Fitting a minibinder to a Bacteroidales helix-turn-helix protein

A surface that mixes oily and charged side chains poses a chemical problem: whatever covers it displaces water from both kinds of group. This site, on a helix-turn-helix domain-containing protein from Bacteroidales, presents such a mixture along a helix and its flanking loops. All structures and effects described here come from computation, not experiment.

Target sequence: MEIVSIEKKTFEEMKERFGSFSQHVRELCARYRPPEKMNWMDGADVCEKLGISKRTLQTYRDRGLLPYSQINHKIYYRTEDVEAFVEAMSREMTEDE

Starting minibinder: GPKSLKQLMNEGRDAAEALLDKKYREGKLGDVPEMMEETAAAFVRYLKKQTKSKKIITSLGQYFLIFAKELKKEDPAAYQAAKAAVDKELAQ

Backbone model:
Amino acid sequence: MEIVSIEKKTFEEMKERFGSFSQHVRELCARYRPPEKMNWMDGADVCEKLGISKRTLQTYRDRGLLPYSQINHKIYYRTEDVEAFVEAMSREMTEDE
Amino acid sequence: GPKSLKQLMNEGRDAAEALLDKKYREGKLGDVPEMMEETAAAFVRYLKKQTKSKKIITSLGQYFLIFAKELKKEDPAAYQAAKAAVDKELAQ
Repeated sequence: MEIVSIEKKTFEEMKERFGSFSQHVRELCARYRPPEKMNWMDGADVCEKLGISKRTLQTYRDRGLLPYSQINHKIYYRTEDVEAFVEAMSREMTEDE
Repeated sequence: GPKSLKQLMNEGRDAAEALLDKKYREGKLGDVPEMMEETAAAFVRYLKKQTKSKKIITSLGQYFLIFAKELKKEDPAAYQAAKAAVDKELAQ
């Protein structure tokens, strides 16, 4: 493998600048608390979280208000979608009318 | 005009750092190995856009790994992820 030779002074400058980048990666990852891994909730979980009945949950599905996935006749909801649904229900509207 | 090796290295680092910061702002930051993989790949891809010289691209890719050597001691998985990413991009 052929690489271009560089002066020691230039190498040390490049190395020092890379060190700050490497430290930046580590600092962000150490401080970053990733959102909880995307979890699936079943209908009972959603009912409990939203304080609603299974019938109301079915209505939300049927009207397309709450996204869901169906695998082998069982229905699952992404936690993020449930949270977005709650936020959408509480969203303030602009008063430009 | 052609950019110096130092300038290309700095610009490639800046491109990789911009990717990292974007992931952070979007809530998509992974762990250190994942971020080293993605930033190392972004570094080499940036170089490919700046020059057609395979010798320069290969040289700066190898210097990236030399400078990442400290991660090898502290986080071997992060170093191996960066190495795999650089090697993959250089092979393309």

The binder meets the site with three helices and a loop. Each mutant is built on the best design so far, called the baseline, and compared with it. Mutations always refer to the binder.

The first mutant combines M9F and L20I in helix 1, where M9 rests on target M14 and F18, and L20 on target H24, V25 and L28. With both present, the binder's hold is predicted to tighten. F9 keeps the same partners, while I20 gives up target H24. The ring may fill its nonpolar site better than methionine, though either mutation could be responsible. Both enter the baseline.

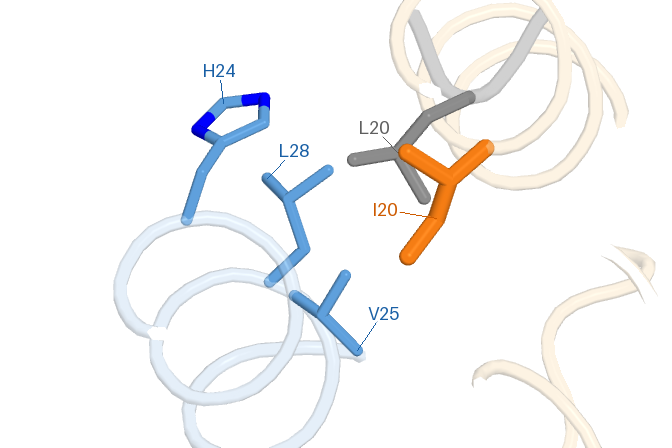
L20I beside target H24, V25 and L28, with the old side chain gray, the new one orange and target residues blue. Each close-up shows one of several predicted models, with close polar atoms joined by dashes; a bond that most other predictions lack is treated as absent in the text.

E17Q and F64Q alter two neighbors of target F21: E17 in helix 1 also touches target H24, and F64 in helix 3 also touches target F18. According to the prediction, this mutant binds far worse than the baseline. No reliable bound arrangement emerges, so new contacts cannot be read. Putting an amide between two aromatic rings is a plausible cost.

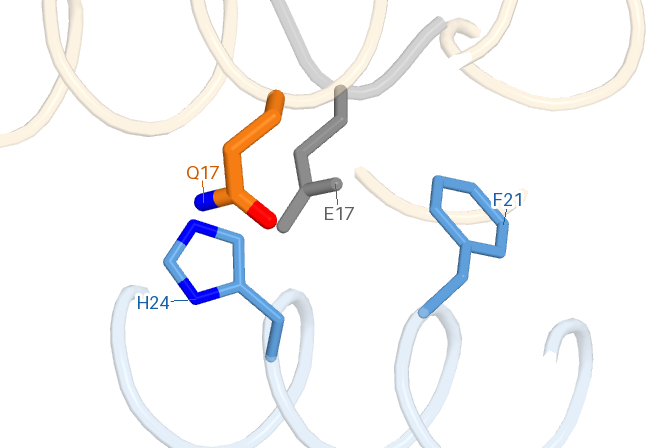
E17Q near target F21 and H24, with the mutant laid onto the baseline's pose.

L5F and K55Y lie by the target's N-terminal loop, where L5 touches target V4 and I6, and K55 touches target V4. Relative to the baseline, the pair makes the modelled interaction stronger. F5 additionally reaches target M14, while Y55 lies against target I3 and V4 and hydrogen bonds to their backbone. Either addition could help, and both mutations are carried forward.

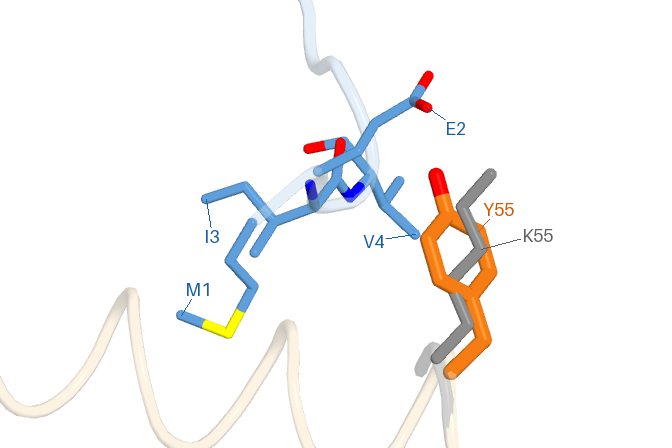
K55Y alongside target M1, E2, I3 and V4.

Next come R13L and I56F. R13 in helix 1 touches target R17 and F21, hydrogen bonding to target S20 and the R17 backbone, while I56 in helix 3 grazes target V4. Provided both mutations are present, the hold is expected to tighten. L13 contacts target R17, F18 and F21, F56 settles on target V4, and binder E17 gains a salt bridge to target R17. Removing a positive charge from beside another probably contributes. This becomes the baseline.

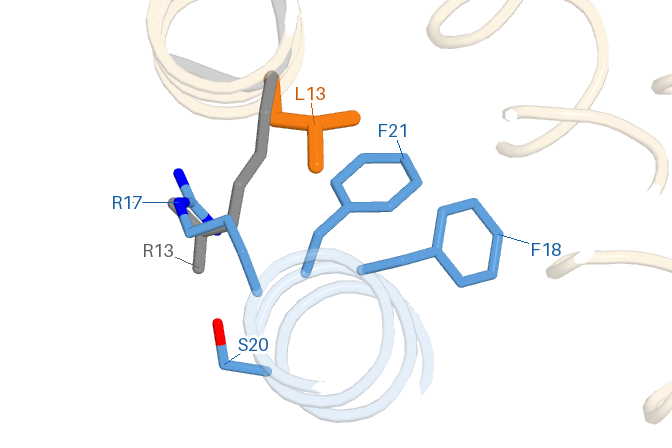
R13L among target R17, F18, S20 and F21.

F5K and L13M change helix 1, where F5 covers target V4, I6 and M14, and L13 covers target R17, F18 and F21. The mutant is predicted to bind worse than the baseline. M13 retains leucine's partners, but K5 finds no lasting contact. That points toward lysine, whose charge is poorly suited to a nonpolar patch.

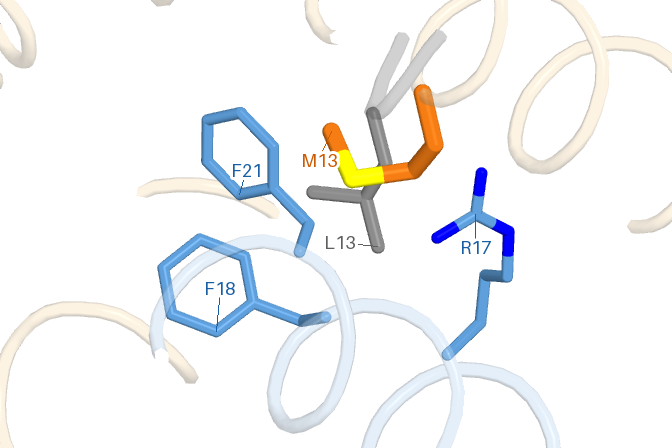
L13M against target R17, F18 and F21.

In helix 3, Y55L replaces the tyrosine bonded to the backbone of target I3 and V4, and F67Y adds a hydroxyl to the ring lying on target F11, M14, K15 and F18. The computed interaction is about as strong as the baseline's. L55 keeps side-chain contact without those hydrogen bonds, while Y67 gains one to the backbone of target F11. The effects may cancel or both be small, and neither mutation is kept.

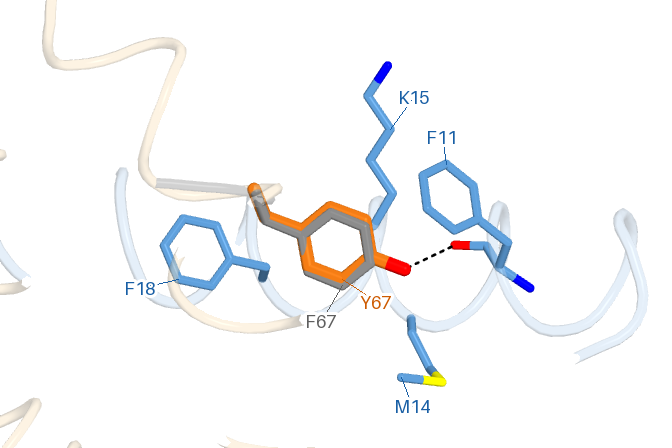
F67Y with target F11, M14, K15 and F18.

L13W enlarges the leucine facing target R17, F18 and F21, while M35V shortens a helix 2 residue touching target C29. With this pair, the hold is predicted to loosen greatly. W13 keeps the same partners, V35 shifts to target V25, and binder F9 loses target F18. The bulky indole may disturb its neighbors, although the shorter, branched valine could also be costly.

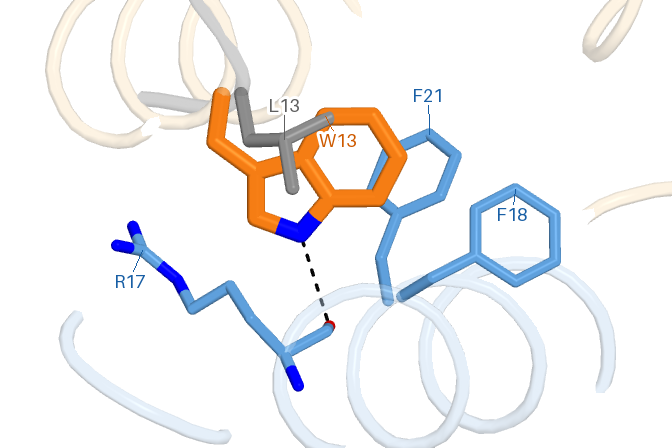
L13W near target R17, F18 and F21, with the baseline laid onto the mutant's pose.

K28S changes a loop residue whose backbone hydrogen bonds to target Y32, and A68F enlarges a helix 3 contact with target F18. By the prediction, this mutant binds much as the baseline does. S28 only brushes target Y32, and F68 still meets target F18. The extra bulk brings no evident net benefit, and the baseline stays.

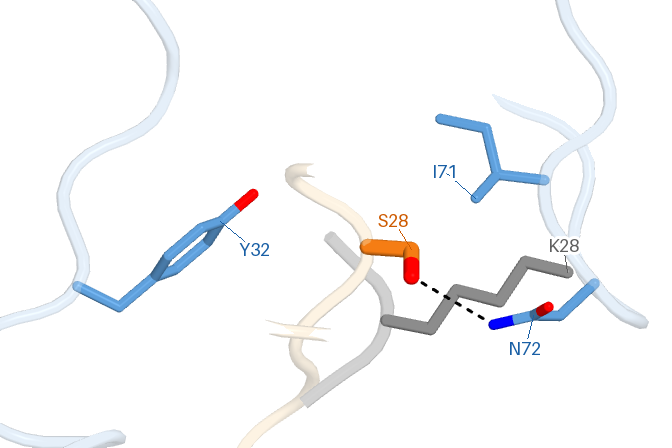
K28S with target Y32, I71 and N72.

F5L and Y55K restore the starting residues where F5 touches target V4, I6 and M14, and Y55 bonds to target I3 and V4. The modelled interaction becomes neither clearly stronger nor weaker. L5 touches only target V4, while K55 forms a salt bridge with target E2, which may compensate. The contacts do not fully explain why the aromatic pair helped earlier, but the surrounding binder has since changed. F5 and Y55 remain.

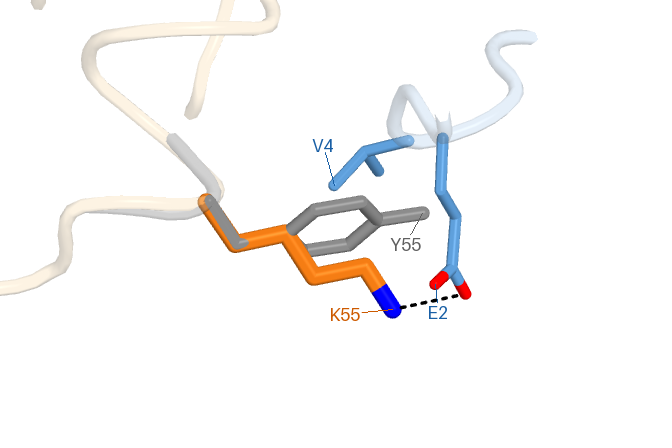
Y55K by target E2 and V4, with the baseline laid onto the mutant's pose.

E17N and Y63H come next. E17 pairs with target R17 and touches target F21 and H24, while Y63 spans target I3, I6, F11 and M14 and bonds to the backbone of target V4. With both mutations, the hold is expected to loosen. N17 hardly reaches the target, H63 retains only target F11 and M14, and binder S59 loses its backbone hydrogen bond to target V4. Both replacements may be too short.

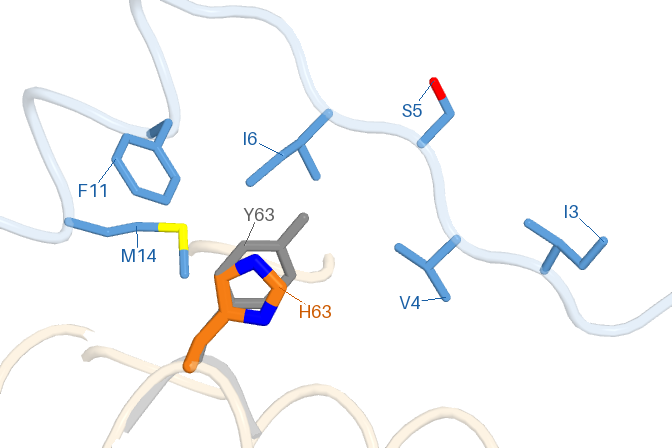
Y63H among target I3, V4, S5, I6, F11 and M14.

F5V shrinks the side chain on target V4, I6 and M14, and Y55F removes the hydroxyl from the tyrosine bonded to target I3 and V4. Predicted binding is about the same as for the baseline, which is retained. V5 keeps the same partners, and F55 lies along the target loop without hydrogen bonding. Nonpolar contact appears sufficient here.

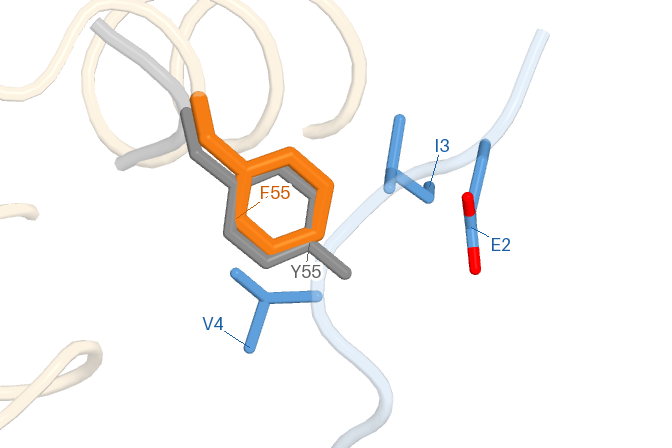
Y55F beside target E2, I3 and V4.

F9V replaces the ring on target M14 and F18, while L29P changes the loop leucine on target L28, C29 and Y32. Relative to the baseline, the computed interaction is far weaker. V9 reaches only target M14, and P29 only target Y32. Nonpolar contact thins in separate parts of the interface, and either loss could matter.

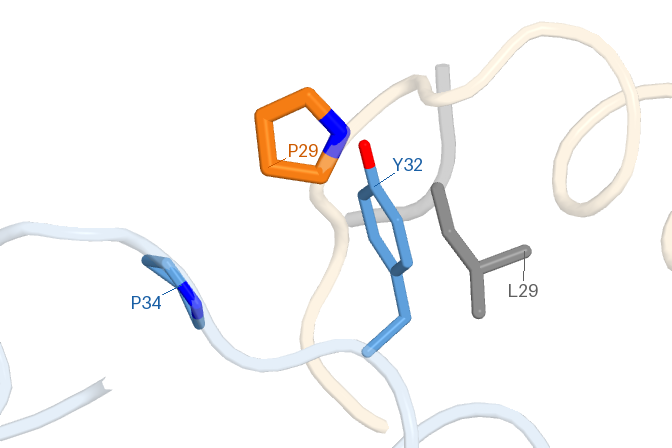
L29P near target Y32 and P34, with the baseline laid onto the mutant's pose.

D21L replaces a helix 1 residue hydrogen bonded to target H24, and L71D a helix 3 residue that skims target S22 and R26. With both present, the predicted hold stays roughly level. L21 rests on target H24 and L28, while D71 touches target F18 and hydrogen bonds to target S22. These positions seem to tolerate a trade of polar and nonpolar contacts. The baseline is unchanged.

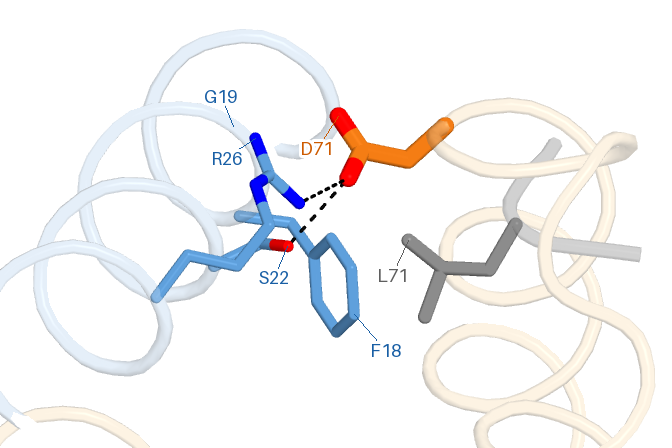
L71D near target F18, G19, S22 and R26, with the baseline laid onto the mutant's pose.

F5N puts an amide where phenylalanine covers target V4, I6 and M14, and I66Y enlarges a helix 3 contact with target F11. According to the prediction, the mutant binds worse than the baseline. N5 merely grazes target I6. Y66 adds target I3, but binder Y55 loses that contact and its backbone hydrogen bonds. Both lost nonpolar cover and crowding by Y66 are possible causes.

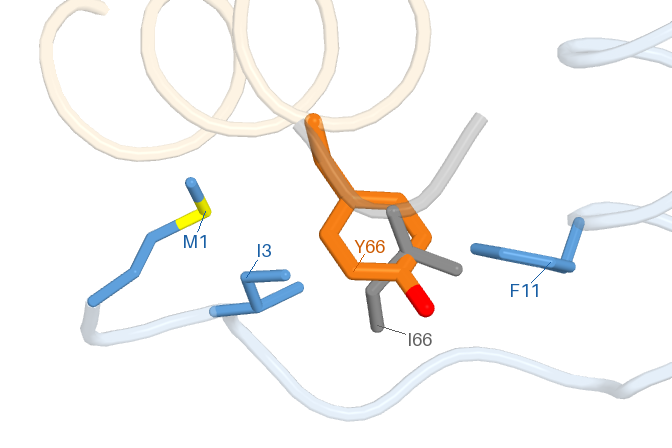
I66Y with target M1, I3 and F11.

F9V and L13A trim successive turns of helix 1, where F9 meets target M14 and F18, and L13 meets target R17, F18 and F21. Together they make the modelled interaction far weaker. V9 keeps only target M14, and A13 only target R17. Neither now reaches the target's aromatic rings, which probably leaves a gap in the middle of the interface.

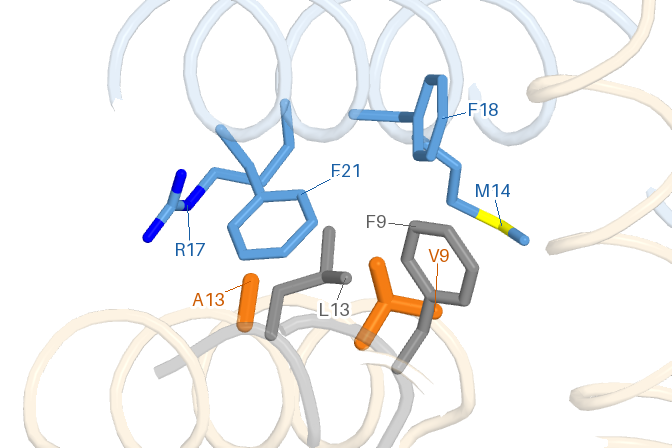
L13A and F9V facing target M14, R17, F18 and F21.

Another mutant pairs K6R with F9V. K6 lies on target T10 and M14 and forms a salt bridge with target E13, while F9 touches target M14 and F18. With these mutations, the hold is predicted to loosen sharply. R6 keeps only the salt bridge, and V9 again misses target F18. That recurring loss implicates F9V, although it has not been tested alone.

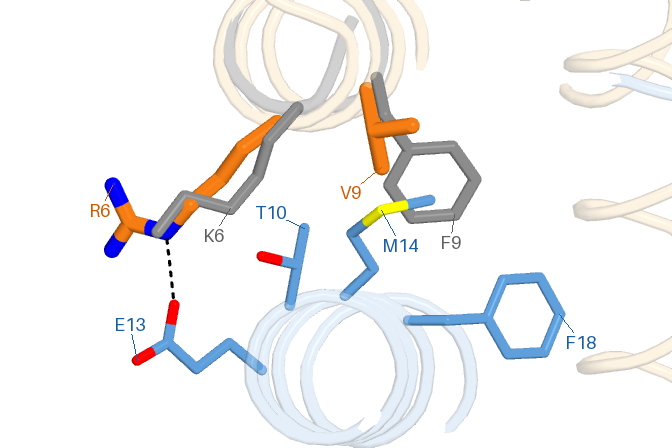
K6R and F9V with target T10, E13, M14 and F18.

F5A cuts back the contact with target V4, I6 and M14, while T39D puts a charge where threonine in helix 2 touches target F21. The mutant is predicted to bind far worse than the baseline. It cannot be placed on the target with confidence, so any explanation is tentative. Burying a carboxylate against a phenyl ring is generally costly, and alanine offers little nonpolar cover.

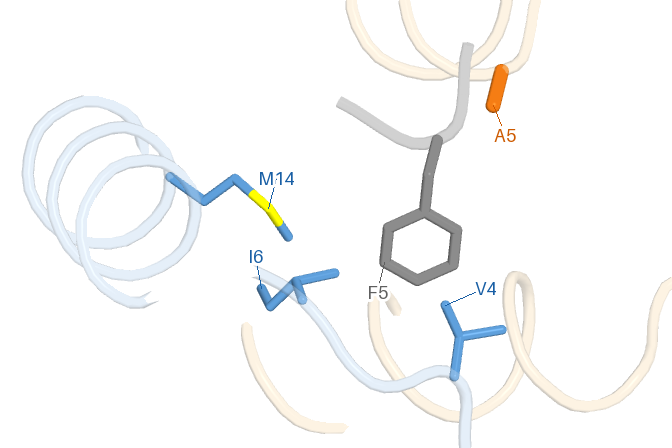
F5A near target V4, I6 and M14, with the mutant laid onto the baseline's pose.

N10D and L29D introduce acids where N10 in helix 1 brushes target R17 and loop residue L29 sits on target L28, C29 and Y32. Relative to the baseline, the computed interaction is weaker. D10 remains marginal, and D29 keeps only a faint contact with target Y32. Aspartate probably cannot replace leucine on this largely nonpolar patch.

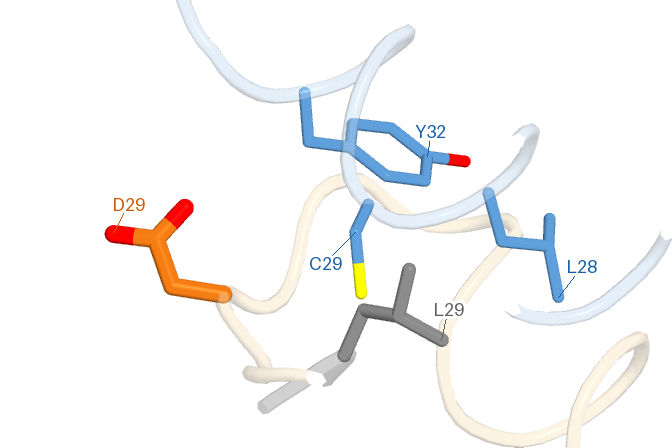
L29D beside target L28, C29 and Y32.

N10D, at that same light contact with target R17, is also combined with V32I, where valine in helix 2 touches target C29. With both present, the hold is expected to stay about the same. D10 still only grazes target R17, and I32 keeps target C29. Neither is adopted, but the comparison suggests that L29D caused the preceding decline.

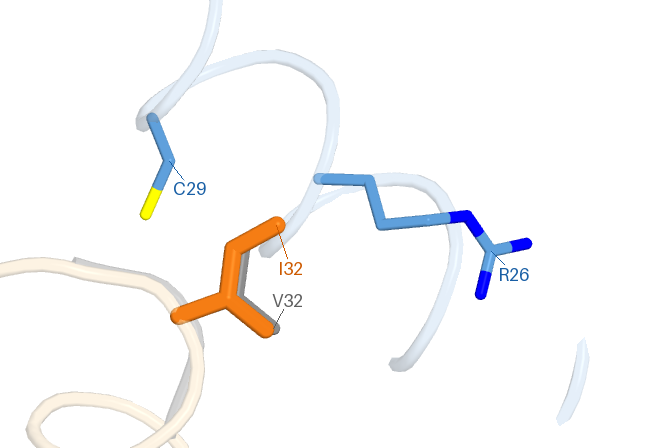
V32I next to target R26 and C29.

The best design overall is the fourth mutant, carrying L5F, M9F, R13L, L20I, K55Y and I56F. It is predicted to bind far better than the starting design, and its interface is modelled with confidence.

Final sequence: GPKSFKQLFNEGLDAAEALIDKKYREGKLGDVPEMMEETAAAFVRYLKKQTKSKYFITSLGQYFLIFAKELKKEDPAAYQAAKAAVDKELAQ

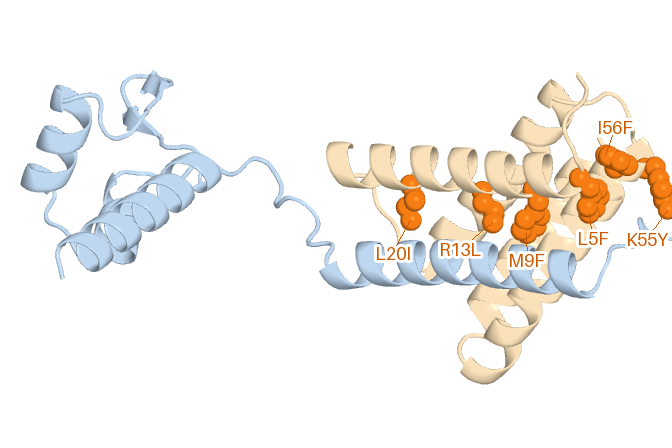
The final complex, with the target pale blue, the binder pale orange and side chains that differ from the start as orange spheres.

The predictions favor continuous nonpolar cover over target M14, F18 and F21, supplied by binder F9, L13, F64 and F67. Because the mutations come in pairs, individual preferences remain inferences. Position 9 appears to need enough reach for target F18, and position 13 a medium-sized, uncharged side chain. At one end, binder L29 suits target L28, C29 and Y32. At the other, binder Y63 links the target's loop and helix, and position 5 accepts phenylalanine, leucine or valine, while position 55 is more permissive. Around this core, binder K6, E17 and E70 complement the charges of target E13, R17 and K15, respectively.

The predictions disfavor binders with valine at 9, arginine, alanine or tryptophan at 13, polar or very small residues at 5, and proline or aspartate at 29. They also argue against aspartate at 39, glutamine at 64, and shortening binder E17 and Y63 together.